The binder covered a largely hydrophobic patch of ribosomal protein uL18 from Candidatus Berkelbacteria, where an exposed strand edge lay beside a helix. No affinity was measured here, and every structure and outcome was a computed prediction.

Target: MYQVPNRTTKRLARVRRIRAKLQGTAMRPRLSVHRSLTTLSAQLINDELGQTILAADSRGLTGKPVEKATLLGKKLADLAKTAGVAQIVFDRRGYKYHGQISSLATALRANGLEF

Starting nanobody: QVQLVESGGGLVQAGDSLRLSCAASGRIDDGFQAAWFRQAPGKEREFVAAIRWYRGSTYYADSVRGRFTISKDNAKNTVNLRMNSLKSEDTAIYYCAAIEVPPGFIPFSAAFYKYWGQGTQVTVSS

Co-folded model of the target and the binder:
Amino acid sequence: MYQVPNRTTKRLARVRRIRAKLQGTAMRPRLSVHRSLTTLSAQLINDELGQTILAADSRGLTGKPVEKATLLGKKLADLAKTAGVAQIVFDRRGYKYHGQISSLATALRANGLEF
Amino acid sequence: QVQLVESGGGLVQAGDSLRLSCAASGRIDDGFQAAWFRQAPGKEREFVAAIRWYRGSTYYADSVRGRFTISKDNAKNTVNLRMNSLKSEDTAIYYCAAIEVPPGFIPFSAAFYKYWGQGTQVTVSS
Repeated sequence: MYQVPNRTTKRLARVRRIRAKLQGTAMRPRLSVHRSLTTLSAQLINDELGQTILAADSRGLTGKPVEKATLLGKKLADLAKTAGVAQIVFDRRGYKYHGQISSLATALRANGLEF
Repeated sequence: QVQLVESGGGLVQAGDSLRLSCAASGRIDDGFQAAWFRQAPGKEREFVAAIRWYRGSTYYADSVRGRFTISKDNAKNTVNLRMNSLKSEDTAIYYCAAIEVPPGFIPFSAAFYKYWGQGTQVTVSS
């Protein structure tokens, strides 16, 4: 336990509220998305334990980028359900909500994940 | 249908090495990932190491990286865990597990794994 001044304590409370919006738990893990030039990838994370519970990417999937994103979302949702995960926190990490990102999100919802 | 049987557990001293083996029966194909998990008393099963059957890619928990080595033997259909520089905190029941997953997917949580062995006890005394 480190000591924290009063002004820092207020800042920490605000940071905790923001992180709570995006923080993943075992029951509602955070899906953190990353897009490179050729690959869409995601990690399903339990932030309470600091553990990645599943890593996934679009390598080995076929089709155009939007089609790969849709297929990735379907496979992610199917696999997450086998682990009893029905709810997630979708963390698009500042990427715009269109193209591959929106296709991924649409596929996740269409295949039963809530967020 | 896959059956897994672990062997090689035992009582050792801190600093010793030990090799665990997991014999798989049934059909193991390139879509499978095999893994070792361990469970210390009063704790949940935790990921130790995994190996993808297709390319032999390996993954390690931070707590064992550099000390443990996972490998497979396709001819014998086995998955092995060589554990070096053992510590008392490595004391646990070690479980072999497997799952068939799509390309590009790497499950780390025990909740994803479908096939499990009975476990083998490793005890590291000081």

Numbering ran sequentially along each chain, with no antibody scheme applied. The nanobody's CDR3 loop paired with the target strand, hydrogen bonding backbone to backbone with Ile53, Ala55 and Asp57. The binder's Phe105 and Phe112 reached across to the helix, around target Leu79. All swaps were in the binder.

## Mutant 1: positions 104, 108 and 112

Swapping Gly104 to Arg, Phe108 to Tyr and Phe112 to Leu came out far behind the starting design in the prediction. Gly104 had bonded to the backbone of target Asp57, Phe108 had covered Thr52 and Ile53, and Phe112 had spanned strand and helix. The mutant could not be placed reliably, so no single swap could be blamed.

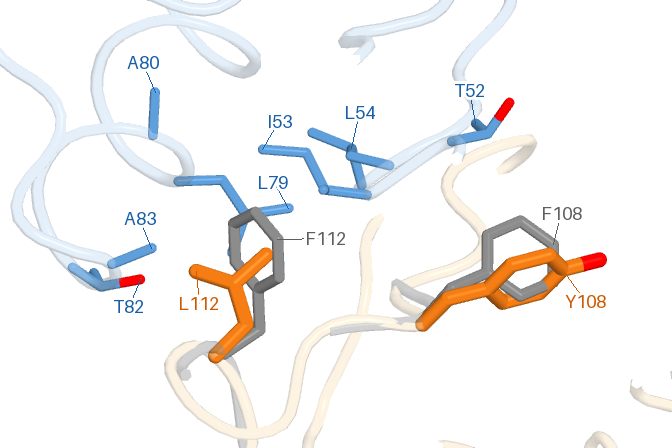
Phe108 to Tyr and Phe112 to Leu, overlaid on the earlier pose near target Ile53, Leu54 and Leu79, with old side chains gray, new ones orange and target residues blue. Each close-up shows one of several predicted models, with close polar atoms joined by dashes; some don't hold up in repeat predictions, and the text doesn't count them.

## Mutant 2: positions 104 and 105

Gly104 to Trp with Phe105 to Leu was predicted to be very harmful. Phe105 had nestled among target Leu54, Ala56, Leu72, Lys75, Leu76 and Leu79. No dependable pose emerged, but leucine may have underfilled that hollow, or tryptophan may have strained the loop where glycine had allowed it to bend.

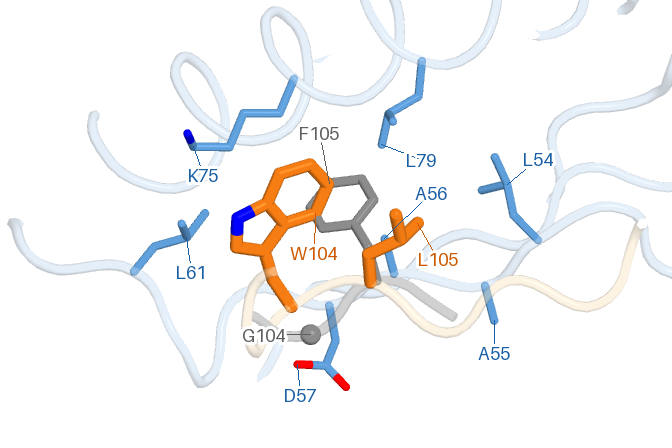
Gly104 to Trp and Phe105 to Leu near target Leu54, Asp57, Lys75 and Leu79.

## Mutant 3: positions 106 and 107

The prediction put Ile106 to Ser with Pro107 to Thr far behind. Ser106 kept the backbone bond to target Ala55, while Thr107 traded proline's contact with Leu54 for a hydrogen bond to the Ile53 backbone. The binder's Phe108 also lost its packing against Ile53. Polar side chains seemed a poor exchange on this greasy strand.

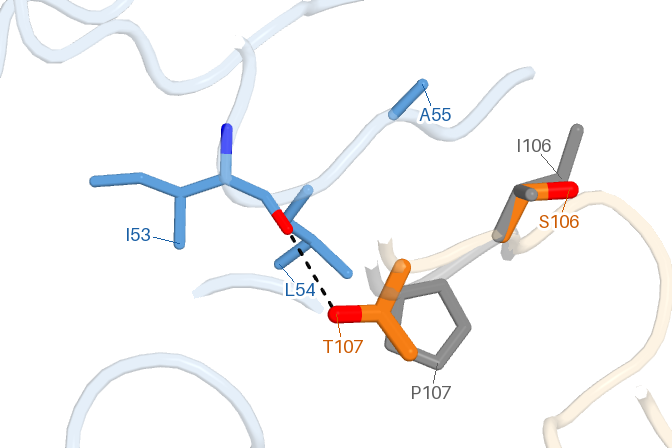
Ile106 to Ser and Pro107 to Thr beside target Ile53, Leu54 and Ala55.

## Mutant 4: positions 102, 103 and 108

Together, Pro102 to Ile, Pro103 to Leu and Phe108 to Tyr were predicted to do great harm. Pro102 had rested on target Lys75, and Pro103 had grazed Asp57 and Gly60. The new pose was uncertain. Losing both prolines may have loosened the loop, though Tyr108, shared with mutant 1, was also suspect.

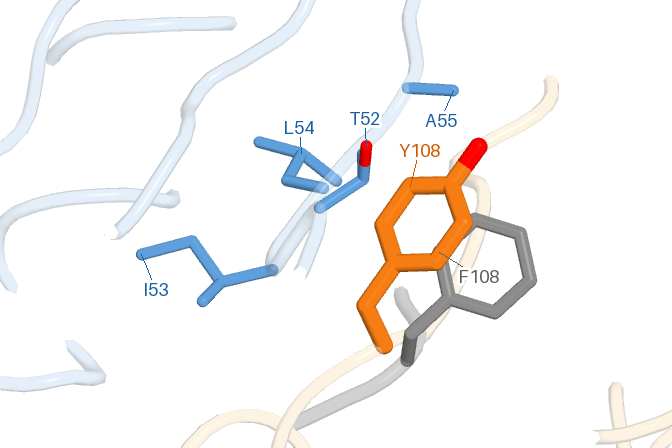
Phe108 to Tyr, overlaid on the earlier pose beside target Thr52 and Ile53.

## Mutant 5: positions 103, 106 and 109

Pro103 to Ala, Ile106 to Leu and Ser109 to Thr also finished far behind in the prediction. Ile106 and Ser109 had made backbone bonds to target Ala55 and Ile53. With no trustworthy pose, the contacts could not explain why such modest swaps cost so much.

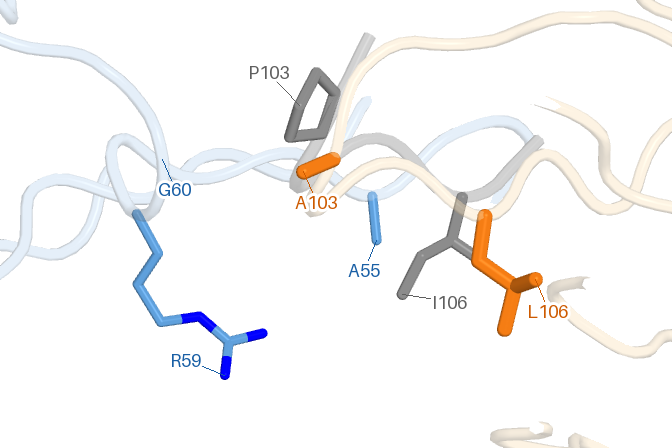
Pro103 to Ala and Ile106 to Leu, overlaid on the earlier pose near target Ala55, Arg59 and Gly60.

## Mutant 6: positions 103 and 106

Pro103 to Glu with Ile106 to Val came out ahead in the prediction and became the running best. Where proline had only brushed the target, Glu103 formed a salt bridge with Arg59 and leaned on Gly60. Val106 kept the Ala55 bond and, like isoleucine, had the beta branching that suits strands. The binder's Phe105 lost touch with target Leu54. The charge pair was a plausible source of the gain, though neither swap was tried alone.

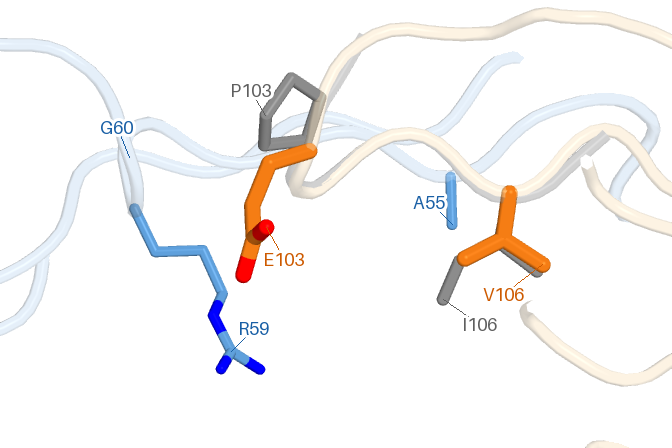
Pro103 to Glu and Ile106 to Val with target Ala55, Arg59 and Gly60.

## Mutant 7: positions 107 and 111

Pro107 to Arg plus Ala111 to Thr was predicted to be severely harmful against the new running best. The old residues had touched target Leu54 and Ala83, respectively. The mutant found no convincing placement, perhaps because it brought a charge and a hydroxyl to nonpolar surfaces.

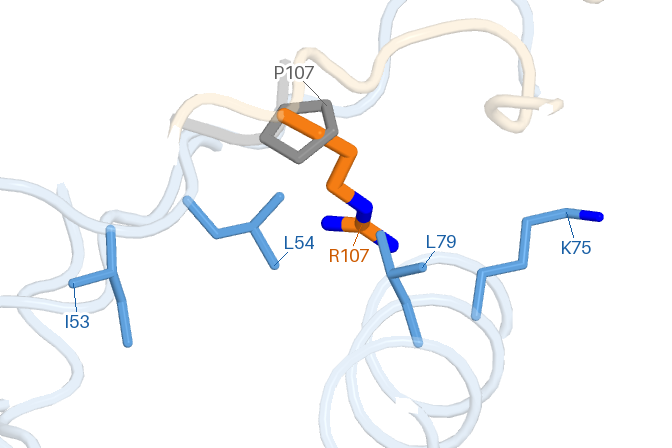
Pro107 to Arg, overlaid on the earlier pose near target Leu54, Lys75 and Leu79.

## Mutant 8: positions 99 and 101

With Ile99 to Gln and Val101 to Thr, the design came out behind in the prediction. Val101 had lain against target Leu79 and Ile99 had skimmed it, but neither replacement held a lasting contact. Threonine is nearly valine's shape, which suggested that hydrophobic character mattered here.

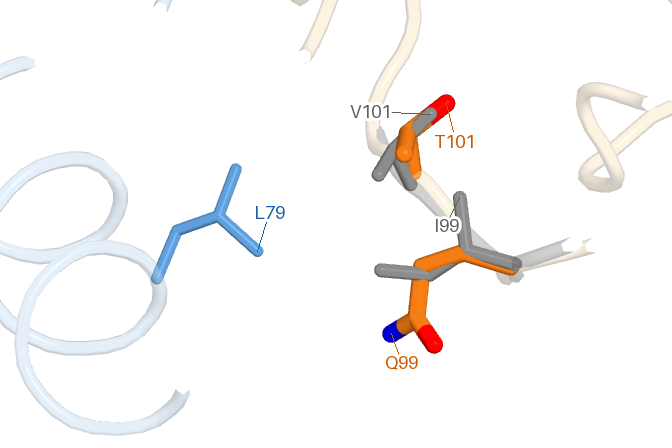
Ile99 to Gln and Val101 to Thr near target Leu79.

## Mutant 9: positions 109 and 112

Ser109 to Gln with Phe112 to Leu was predicted to be harmless, leaving the running best in place. Gln109 preserved both the backbone bond and the packing with target Ile53. Leu112 kept phenylalanine's partners, Ile53, Leu54, Leu79 and Ala83, and added Thr82, while the binder's Ala111 slipped off Ala83. An aromatic ring appeared dispensable at 112.

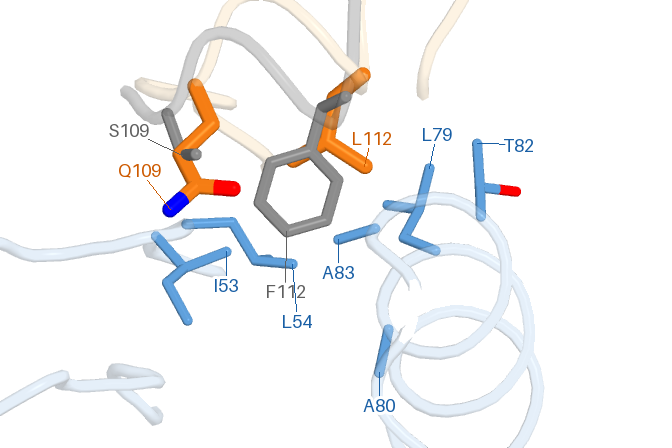
Ser109 to Gln and Phe112 to Leu near target Ile53, Leu79, Thr82 and Ala83.

## Mutant 10: positions 105 and 106

Phe105 to Trp and Val106 to Leu left the design far behind in the prediction, without a reliable pose. Tryptophan may have been too large for the hollow between target Ala56 and the helix. However, Leu106, replacing the valine bonded to Ala55, had also featured in mutant 5 and could have contributed.

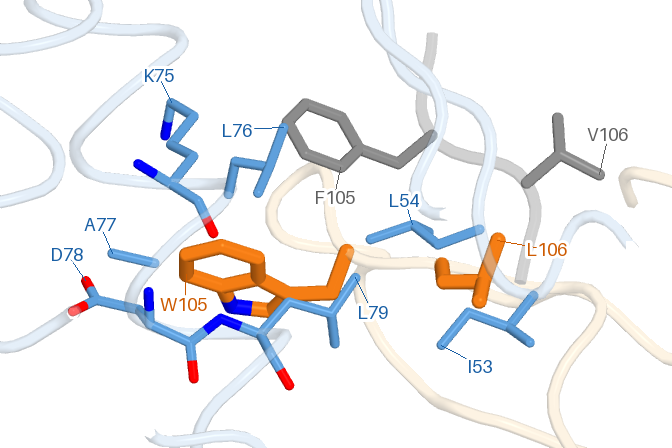
Phe105 to Trp and Val106 to Leu, overlaid on the earlier pose near target Leu54, Lys75, Leu76 and Leu79.

## Mutant 11: positions 34 and 107

Ala34 to Val with Pro107 to Leu was predicted to be helpful, and both swaps joined the running best. Position 34, in CDR1, had no steady contact before or after. Proline had met target Leu54, whereas Leu107 reached Leu79, plausibly extending the hydrophobic cover onto the helix. The binder's Pro102 shifted from target Lys75 to Leu79, which its Val101 released. An indirect effect of Val34 remained possible.

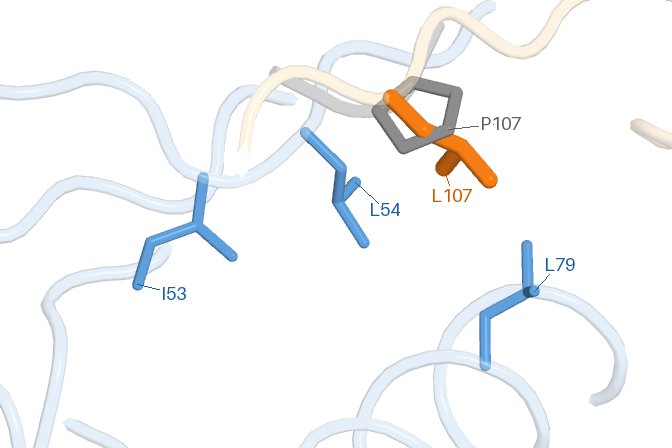
Pro107 to Leu with target Ile53, Leu54 and Leu79.

## Mutant 12: positions 104, 106 and 108

The combination of Gly104 to Ile, Val106 to Tyr and Phe108 to Leu fell far behind in the prediction. The backbone bonds survived, and Leu108 kept phenylalanine's partners. Ile104 added contacts with target Gly60, Leu61 and Lys75, and the binder's Tyr59 reached Ala55. Yet Pro102, Glu103 and Phe105 lost their holds on target Leu79, Gly60 and Leu72, respectively. The added bulk may have pushed the loop out of its seat.

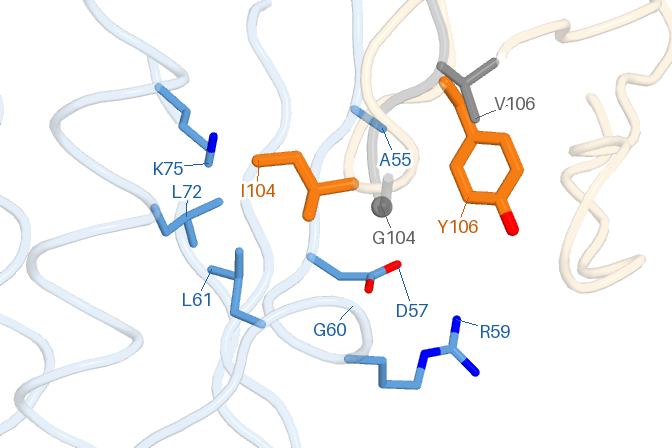
Gly104 to Ile and Val106 to Tyr near target Ala55, Asp57, Gly60, Leu61 and Lys75.

## Mutant 13: positions 33, 111 and 112

Gln33 to Leu, Ala111 to Val and Phe112 to Leu came out ahead in the prediction and gave the next running best. Position 33 made no steady contact either way. Val111 stayed on target Ala83, and Leu112 exchanged Ile53 for Thr82. Elsewhere, Pro102 moved from target Leu79 to Leu61 and Lys75, and Val106 settled against Ala55, while Glu103 left Gly60 and Phe105 left Leu76. Since Leu112 had brought no gain in mutant 9, it may have needed the larger Val111 beside it, or Leu33 may have helped indirectly.

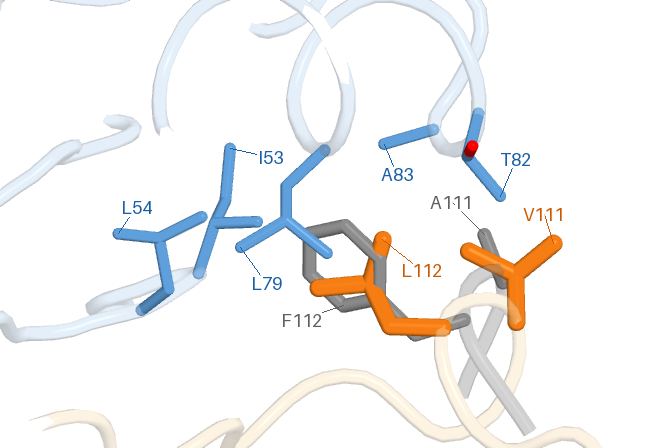
Ala111 to Val and Phe112 to Leu against target Leu54, Leu79, Thr82 and Ala83.

## Mutant 14: positions 107 and 108

Leu107 to Phe with Phe108 to Leu was predicted to be highly harmful. Leu107 had by then bridged target Leu54 and Leu79, and Phe108 had covered Thr52 through Leu54. The pose became uncertain. A ring may have crowded the first site, or leucine covered the second less well.

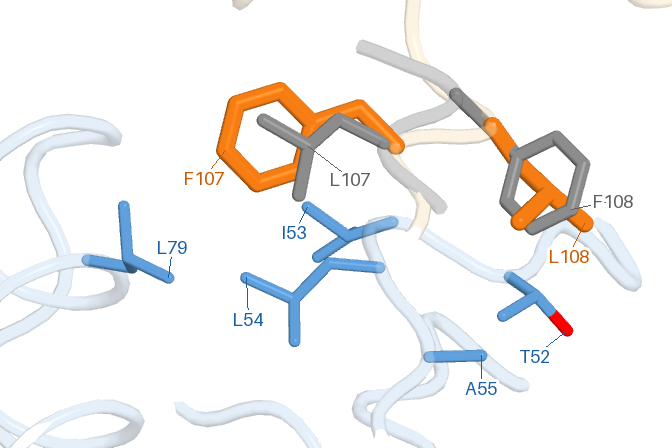
Leu107 to Phe and Phe108 to Leu near target Thr52, Ile53, Leu54 and Leu79.

## Mutant 15: positions 111 and 112

The prediction placed Val111 to Trp with Leu112 to Phe behind the running best. Trp111 still touched target Ala83, and Phe112 regained Ile53 while giving up Thr82. The binder's Ser109 lost its backbone bond to Ile53, suggesting that neighboring aromatics pried open this end of the strand pairing.

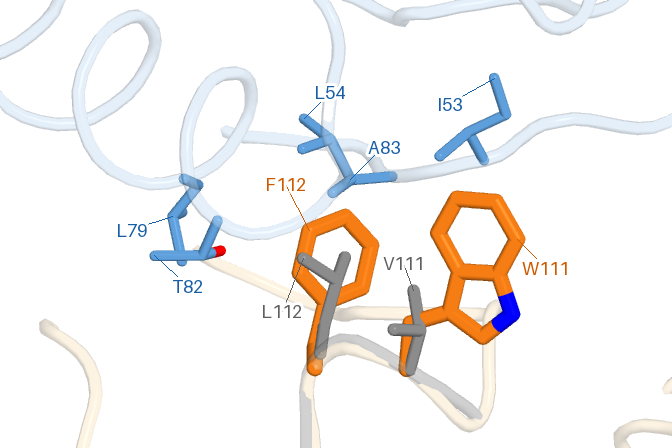
Val111 to Trp and Leu112 to Phe near target Ile53, Leu79, Thr82 and Ala83.

## The final design

Mutant 13 was the best overall, far ahead of the start in the prediction and with a confidently modelled interface. It carried Leu33, Val34, Glu103, Val106, Leu107, Val111 and Leu112.

Final nanobody: QVQLVESGGGLVQAGDSLRLSCAASGRIDDGFLVAWFRQAPGKEREFVAAIRWYRGSTYYADSVRGRFTISKDNAKNTVNLRMNSLKSEDTAIYYCAAIEVPEGFVLFSAVLYKYWGQGTQVTVSS

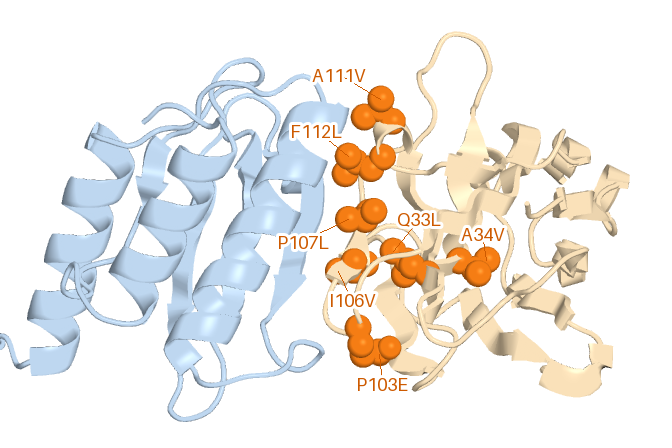
The final complex, with the target pale blue, the binder pale orange and side chains that differ from the start as orange spheres.

The predictions favored a CDR3 that paired with the target strand through Gly104, Val106, Phe108 and Ser109, and covered the adjoining helix with hydrophobic side chains. Phe105 sat between strand and helix, Phe108 lay over target Thr52 to Leu54, and Pro102 met Leu61 and Lys75. Every mutant that replaced these residues or Gly104 with the other side chains named above at 102, 104, 105 or 108 fell far behind, although always alongside other swaps.

The favored choices elsewhere were a small beta-branched residue at 106 and moderate aliphatic ones at 107, 111 and 112, the latter group facing target Leu54, Leu79, Thr82 and Ala83. Glutamine was tolerated at 109. Glutamate suited the rim at 103, though its salt bridge to target Arg59 was not among the final contacts. The predictions argued against polar side chains on the hydrophobic patch, and against bulk that crowded the strand pairing.